Researcher: The binder covers a surface of helices, a strand and loops on shikimate kinase from Robiginitomaculaceae, where charged residues border a hydrophobic patch.

The target is: MKLSRAEFEQRYAENRLKIALVGMSNIGKSYTGMRLATGFDFDLIEVDTLIREQLGQGSMEDFAAWQGQPYSEGYSEREKQSIALESKATKQALNHQGGNAVLDTTGSVIYTDDDVRESLTKDWFVVYISASGDAIERLKVQYFKQPKPLIWNNFYQRKINQSQDEAILESYPKLLAARAKAYAALADLTIGSDVILDTKLTIEDIFQRLKPTV

The starting 92-residue minibinder is: MEHEYFGVPDRAVRAVERVMARHAAAVEEYYLAALPQDNAFDLYVKLRDNAGRLKYFETKVLASLSEAELEERFEEKVAAGVRGERPSDDKR

Predicted structure:
Amino acid sequence: MKLSRAEFEQRYAENRLKIALVGMSNIGKSYTGMRLATGFDFDLIEVDTLIREQLGQGSMEDFAAWQGQPYSEGYSEREKQSIALESKATKQALNHQGGNAVLDTTGSVIYTDDDVRESLTKDWFVVYISASGDAIERLKVQYFKQPKPLIWNNFYQRKINQSQDEAILESYPKLLAARAKAYAALADLTIGSDVILDTKLTIEDIFQRLKPTV
Amino acid sequence: MEHEYFGVPDRAVRAVERVMARHAAAVEEYYLAALPQDNAFDLYVKLRDNAGRLKYFETKVLASLSEAELEERFEEKVAAGVRGERPSDDKR
Repeated sequence: MKLSRAEFEQRYAENRLKIALVGMSNIGKSYTGMRLATGFDFDLIEVDTLIREQLGQGSMEDFAAWQGQPYSEGYSEREKQSIALESKATKQALNHQGGNAVLDTTGSVIYTDDDVRESLTKDWFVVYISASGDAIERLKVQYFKQPKPLIWNNFYQRKINQSQDEAILESYPKLLAARAKAYAALADLTIGSDVILDTKLTIEDIFQRLKPTV
Repeated sequence: MEHEYFGVPDRAVRAVERVMARHAAAVEEYYLAALPQDNAFDLYVKLRDNAGRLKYFETKVLASLSEAELEERFEEKVAAGVRGERPSDDKR
């Protein structure tokens, strides 16, 4: 939902501002969500938590192990199930009742059902946290170090002479590039990860940068 | 337990990891960031749902502490949050 600066500030002051964070997992969405919750009294809504509750799993690692890697047997069916769960959980999260709220979406929000994405862009001020600086390399390292569920959407491709790990490493940047375009298409405002993660900026400085310029 | 570090030295990482291992049943997620302008580390913690108890907290710990002193301060902050008390910030 497009907002002027004045409309953004009015909604915040009236305790009815709804911000949705989109972008890759590990880009800083959860960190930003927690900083807004603790510093500005936003309700924090985490779609990953809603998905885990539906599955009965307690951690992101358990969910990632269930979903598996794109080369794992049965991955395509678990991917379809994950997208359906994400659509349901995101739809539930979008109906949040209460005051100022920050919605921490999954990295796969772009693959949810059309009606879910339409409701997101209609009712929420959408902030895309984009990969900037060294973020692409950081995302690659973090994906293998501490796995989170990932929807590959057919971007995993293995050549005849590649190992599975080599195919992942070659395919992942292509997935990131395609996702970047899709996040930008949802966004009302884009902010770089280098700004979000800049330790020289206060959370007050970050919040000012989340406001529209006009 | 989900976590991430932003600009923090290894001594702070080691200290906070030992504390979070001790509180793994109560802590769902945490972040530790350097705040060089404040000579501090900024600690963000999400606690597992305790039915109306403190859900999230943020607190600052002086950065110019030894690893052992950092561990003691992180333990004080996390233990307070686990009891449902908002931890105080360290001062300059």

Modeller: Binder Phe6, Tyr31 and Tyr44 gather around the target's Tyr31, next to its Met34. Binder Glu2, Glu4, Glu28 and Lys46 form salt bridges with target Lys148, Arg138, Arg52 and Glu46, respectively. All structures and binding changes here are computed, not measured. Each mutant is built on and compared with the template, the best design so far.

Researcher: Is His3Arg+Glu29Arg+Tyr31Leu beneficial?

Modeller: No, it is predicted to be detrimental. Arg29 turns repulsion from target Glu46 into a salt bridge, but Leu31 loses packing against target Ser30, and binder Glu2 loses its salt bridge. Those losses may outweigh the gain.

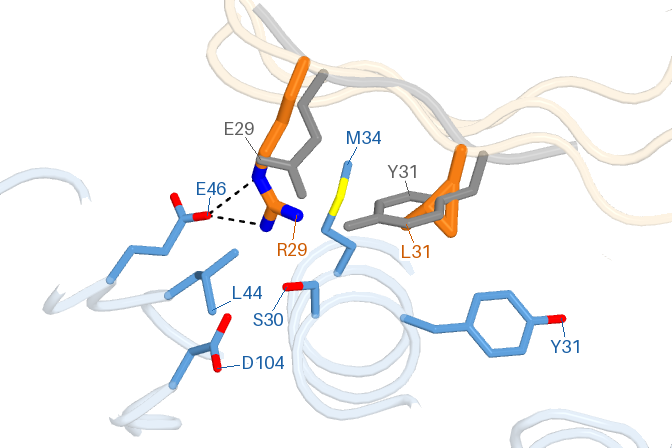
Glu29Arg+Tyr31Leu near target Ser30, Met34 and Glu46, with old side chains gray, new ones orange and target residues blue. The close-ups each come from a single predicted structure, whose polar contacts are dashed; the description keeps to bonds found in a majority of the models.

Researcher: Is Glu2Leu+Tyr31Ala+Phe57Lys worse than the template?

Modeller: Yes, predicted binding is far worse. The mutant cannot be placed reliably, so its contacts are unknown. Removing a central ring and the acid paired with target Lys148 may both contribute.

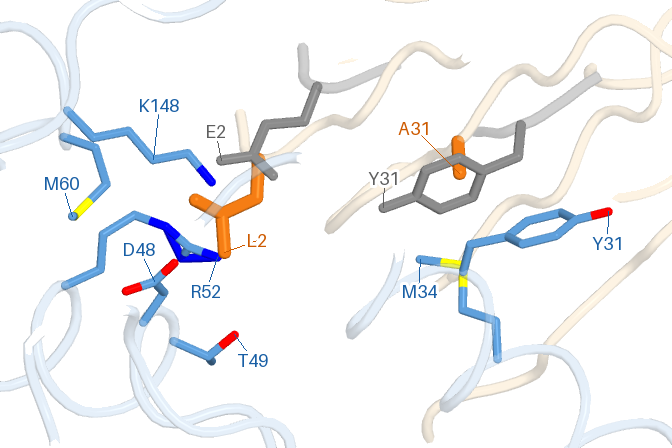
Glu2Leu+Tyr31Ala with target Tyr31, Met34 and Lys148.

Researcher: I'm considering ordering Glu29Arg+Tyr31Phe. Does it bind better or worse?

Modeller: Neither, the prediction is about the same. Phe31 keeps tyrosine's packing. Arg29 pairs with target Glu46 but approaches the target's positive Arg52 and Lys148, so attraction and repulsion may cancel.

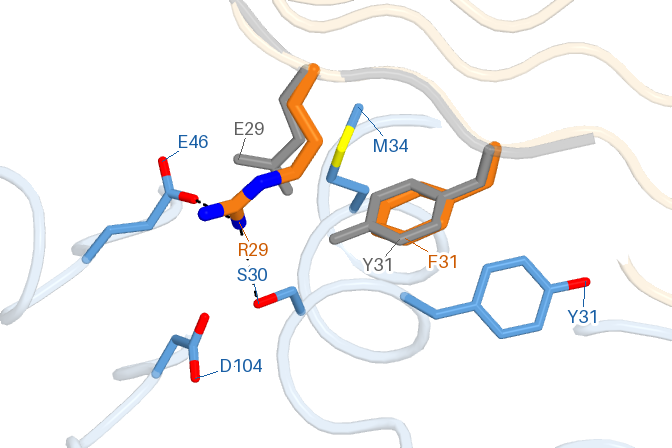
Glu29Arg+Tyr31Phe beside target Ser30, Tyr31, Met34 and Glu46.

Researcher: How does Glu29Gln+Tyr31Lys+Ala34Leu compare with the template?

Modeller: It is expected to underperform badly, and no dependable binding arrangement emerges. A charged lysine probably suits the patch around target Met34 poorly, though no swap is isolated.

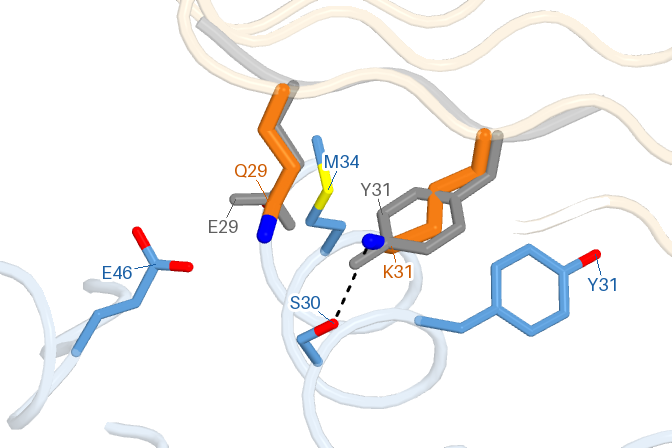
Glu29Gln+Tyr31Lys with target Tyr31, Met34 and Glu46.

Researcher: Would Ala33Leu+Ala34His+Glu58Gly hurt binding?

Modeller: Yes, it's predicted to hurt greatly. Leu33 gains packing against target Tyr31, but Gly58 nearly loses target Thr38, and binder Glu29 leaves target Met34. Flexible glycine may also loosen the fourth strand.

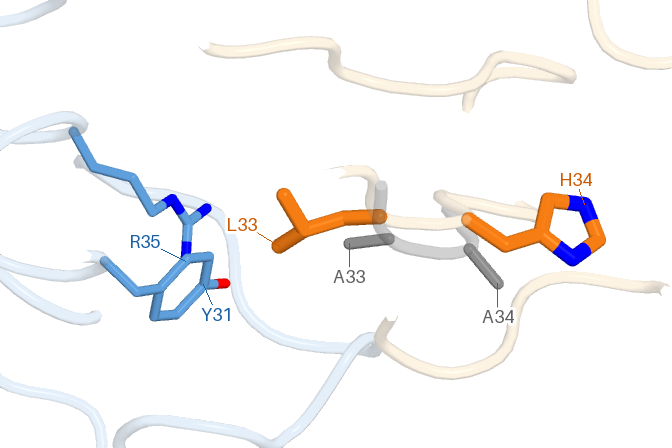
Ala33Leu+Ala34His near target Tyr31 and Arg35.

Researcher: Would Tyr31Phe+Glu58Ala be preferred over the template?

Modeller: Yes, it is predicted to bind better and becomes the template. Phe31 still covers target Ser30, Tyr31 and Met34, and Ala58 still meets target Thr38. Binder Glu29 and Tyr56 gain hydrogen bonds to target Ser30 and Glu46, respectively, and Tyr56 replaces binder Tyr44 against target Met34. Shedding a hydroxyl and a charge may make burial easier, but neither swap earns sole credit.

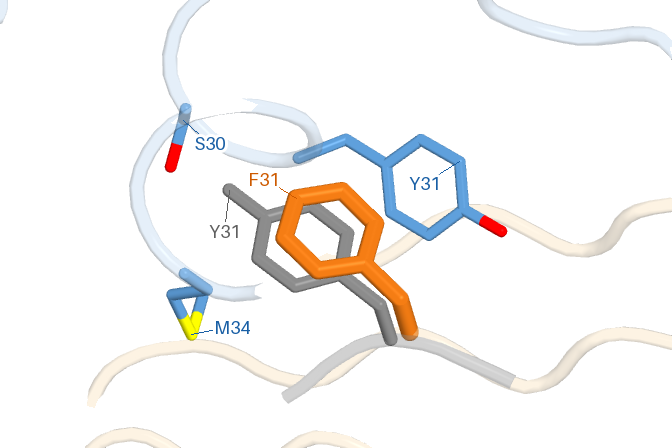
Tyr31Phe beside target Ser30, Tyr31 and Met34.

Researcher: Can Glu28Leu+Ala33Leu be regarded as beneficial?

Modeller: No, it is modelled as very detrimental. Position 28 has no stable contact before or after. Leu33 reaches target Thr199 while binder Tyr44 loses target Tyr31, suggesting that the added bulk disturbs nearby packing.

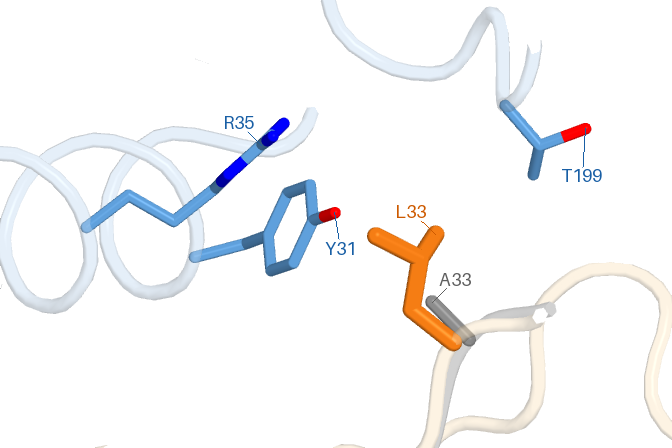
Ala33Leu with target Tyr31, Arg35 and Thr199.

Researcher: Is His3Ser+Leu54Phe worse at binding?

Modeller: Yes, it is predicted to be worse. Ser3 loses a faint contact with target Gln146, and loop position 54 stays unengaged. The cost may be indirect: binder Asp49 nears the like-charged target Glu53, and binder Glu29 leaves target Met34.

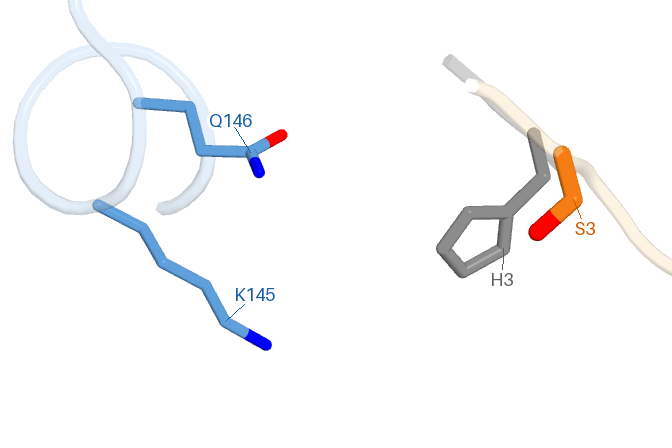
His3Ser near target Lys145 and Gln146.

Researcher: If I order Phe31Leu+Ala34Arg+Phe57Asn, should I expect better or worse binding?

Modeller: Far worse; the prediction finds no trustworthy placement. Losing the ring against target Tyr31 and Met34 is a plausible cause, although the other swaps could matter too.

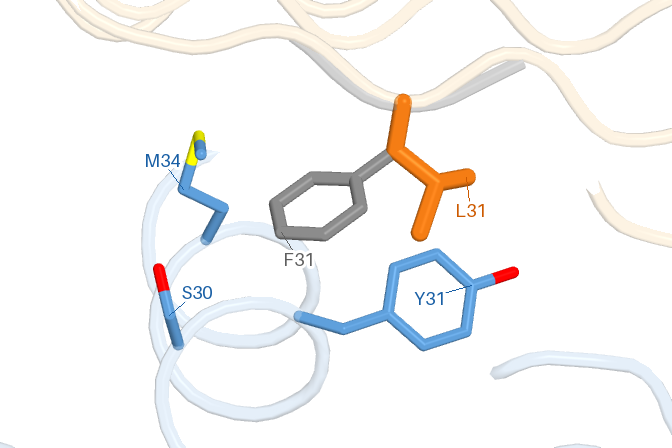
Phe31Leu laid onto the template's pose, beside target Ser30, Tyr31 and Met34.

Researcher: Evaluate Glu2Ser+Val45Phe+Arg48Asn against the template.

Modeller: It is expected to underperform. Short, neutral Ser2 gives up glutamate's salt bridge to target Lys148 and packing against target Met60. That seems the likeliest cost, since positions 45 and 48 make only marginal contact.

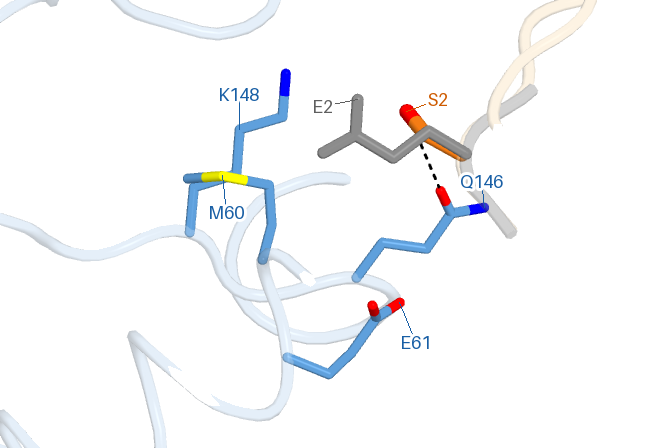
Glu2Ser with target Met60, Gln146 and Lys148.

Researcher: Would Glu29Gln+Phe31Tyr+Ala58His hurt?

Modeller: No, no real effect is predicted, and the template stays. Gln29 loses the hydrogen bond to target Ser30, binder Tyr31 gains one to the backbone of target Tyr31, and His58 keeps target Thr38. The changes may balance.

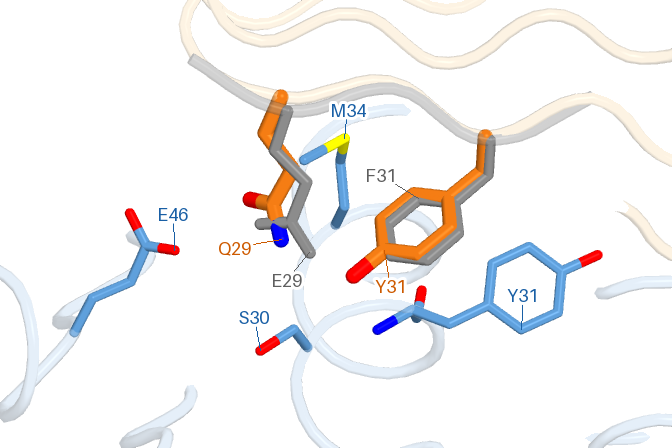
Glu29Gln+Phe31Tyr near target Ser30, Tyr31, Met34 and Glu46.

Researcher: Is Met1Asn+Glu29His preferable?

Modeller: No, the template's computed binding is far better. Asn1 only brushes target Gln146. His29 loses glutamate's hydrogen bond to target Ser30, and both it and binder Lys46 lose target Met34, suggesting that histidine fits poorly here.

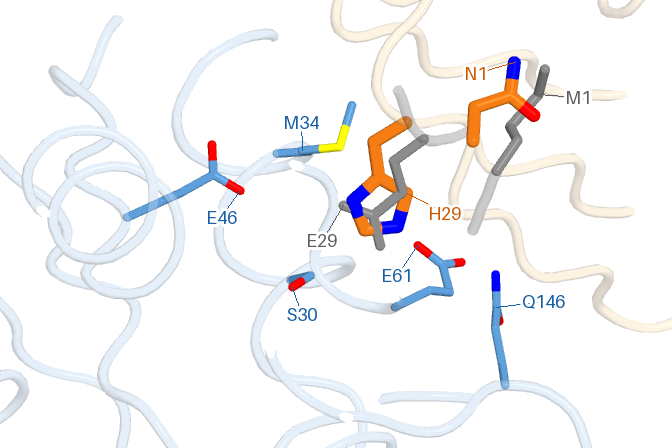
Met1Asn+Glu29His with target Ser30, Met34 and Gln146.

Researcher: Does Phe31Leu+Ala34Lys+Tyr56His benefit binding?

Modeller: No, it is predicted to be highly detrimental, with no reliable pose. It removes the central ring along with the tyrosine that contacts target Met34, Leu44 and Glu46, possibly weakening two anchors at once.

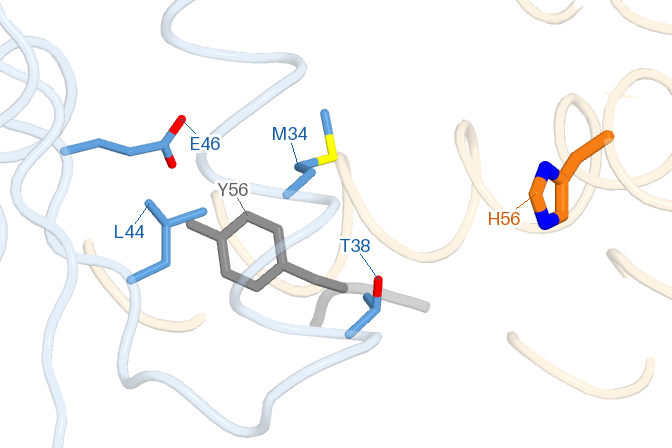
Tyr56His laid onto the template's pose, beside target Met34, Leu44 and Glu46.

Researcher: Is Glu2Pro+Glu28Trp+Glu29Phe a worse binder?

Modeller: Yes, far worse in the prediction. Trp28 lies against target Arg52 and Phe29 against target Ser30 and Met34, but the salt bridge to target Lys148 disappears, as do hydrogen bonds to target Ser30 and Glu46. The extra packing apparently cannot compensate.

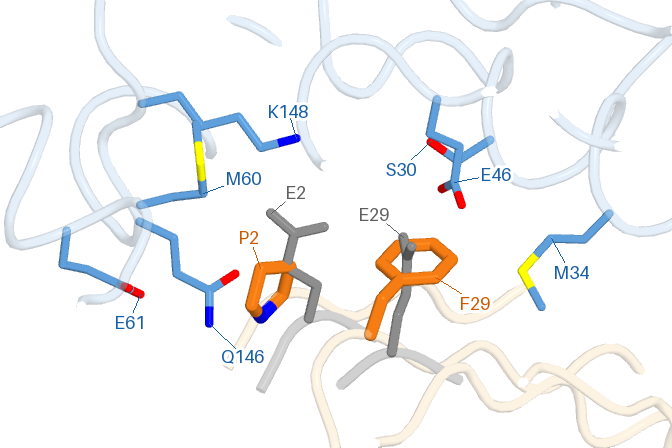
Glu2Pro+Glu29Phe near target Ser30, Met34 and Lys148.

Researcher: I'm deciding whether to order Glu29Gln+Leu35Asp+Asp42Asn. Better or worse?

Modeller: Better; predicted binding improves, and this becomes the template. Gln29 gives up target Met34 but keeps the hydrogen bond to target Ser30 without repelling target Glu46. Positions 35 and 42 make no lasting contact, yet binder Ala34 and Pro36 settle against target Thr199. Charge relief may help, though the earlier Gln29 mutant shows no gain, so context appears to matter.

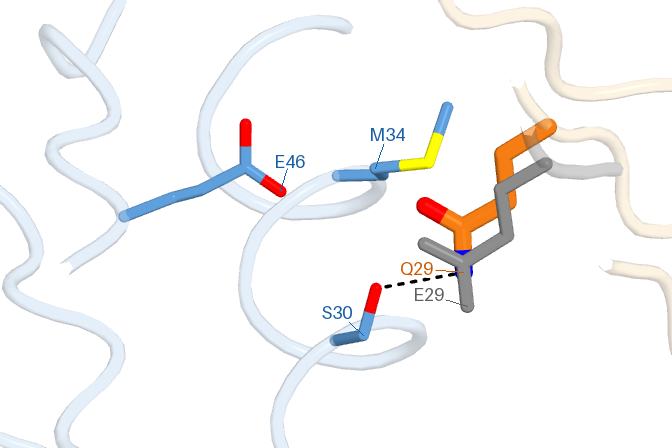
Glu29Gln beside target Ser30, Met34 and Glu46.

Researcher: How does Ala24Glu+Ala68Asp compare?

Modeller: It is expected to match the template, which stays. Both positions lie in binder helices and engage the target neither before nor after, which probably explains the tolerance.

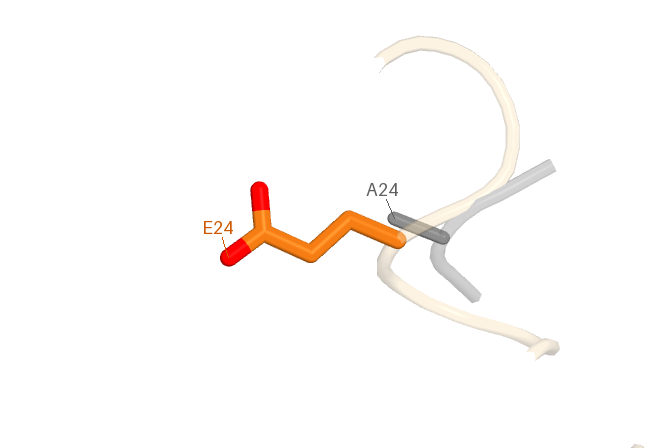
Ala24Glu, with no target residue close enough to draw.

Researcher: Would Phe6Tyr+Tyr44Gly+Val45Met hurt binding?

Modeller: Yes, it's predicted to hurt severely. Positions 6 and 45 keep their contacts, but Gly44 loses tyrosine's packing against target Tyr31 and Arg35 and its hydrogen bond to that arginine, probably the main cost. Binder Lys46 also loses target Met34.

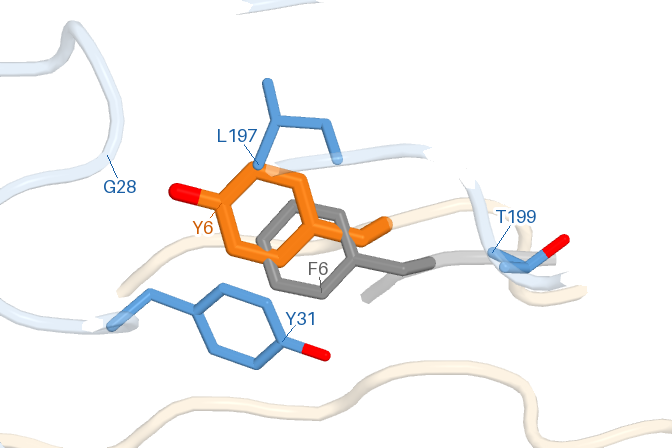
Phe6Tyr near target Tyr31, Leu197 and Thr199.

Researcher: Which design is best overall?

Modeller: The one carrying Glu29Gln+Tyr31Phe+Leu35Asp+Asp42Asn+Glu58Ala. It has a confidently modelled interface and far better predicted binding than the start.

Its sequence is: MEHEYFGVPDRAVRAVERVMARHAAAVEQYFLAADPQDNAFNLYVKLRDNAGRLKYFATKVLASLSEAELEERFEEKVAAGVRGERPSDDKR

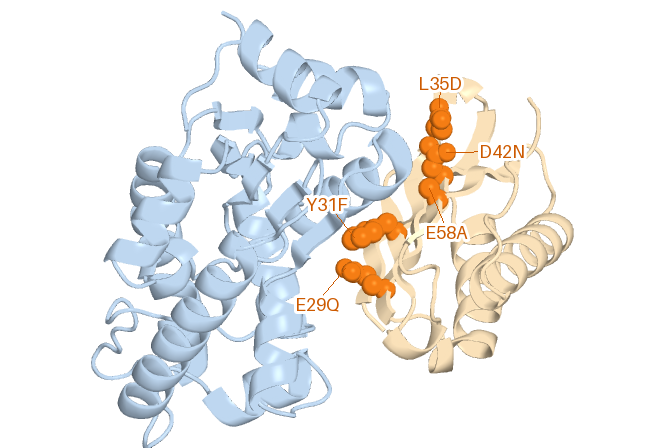
The final complex, target pale blue and binder pale orange, with side chains that differ from the start as orange spheres.

Researcher: What does this target want from a binder?

Modeller: The predictions favor aromatic rings around target Tyr31 and Met34: phenylalanine or tyrosine at binder position 31, supported by Phe6, Tyr44 and Tyr56. Those last two also hydrogen-bond to target Arg35 and Glu46. Around this core, binder Glu2, Glu28 and Lys46 complement target Lys148, Arg52 and Glu46. Position 29 suits a hydrogen-bond partner for target Ser30, such as glutamine, and alanine suffices at 58.

They disfavor nonaromatic residues at binder position 31, rings at 29, added bulk at 33 and 34, glycine at 44 or 58, and losing the acid at 2. Every mutant combines swaps, so each of these preferences remains an inference.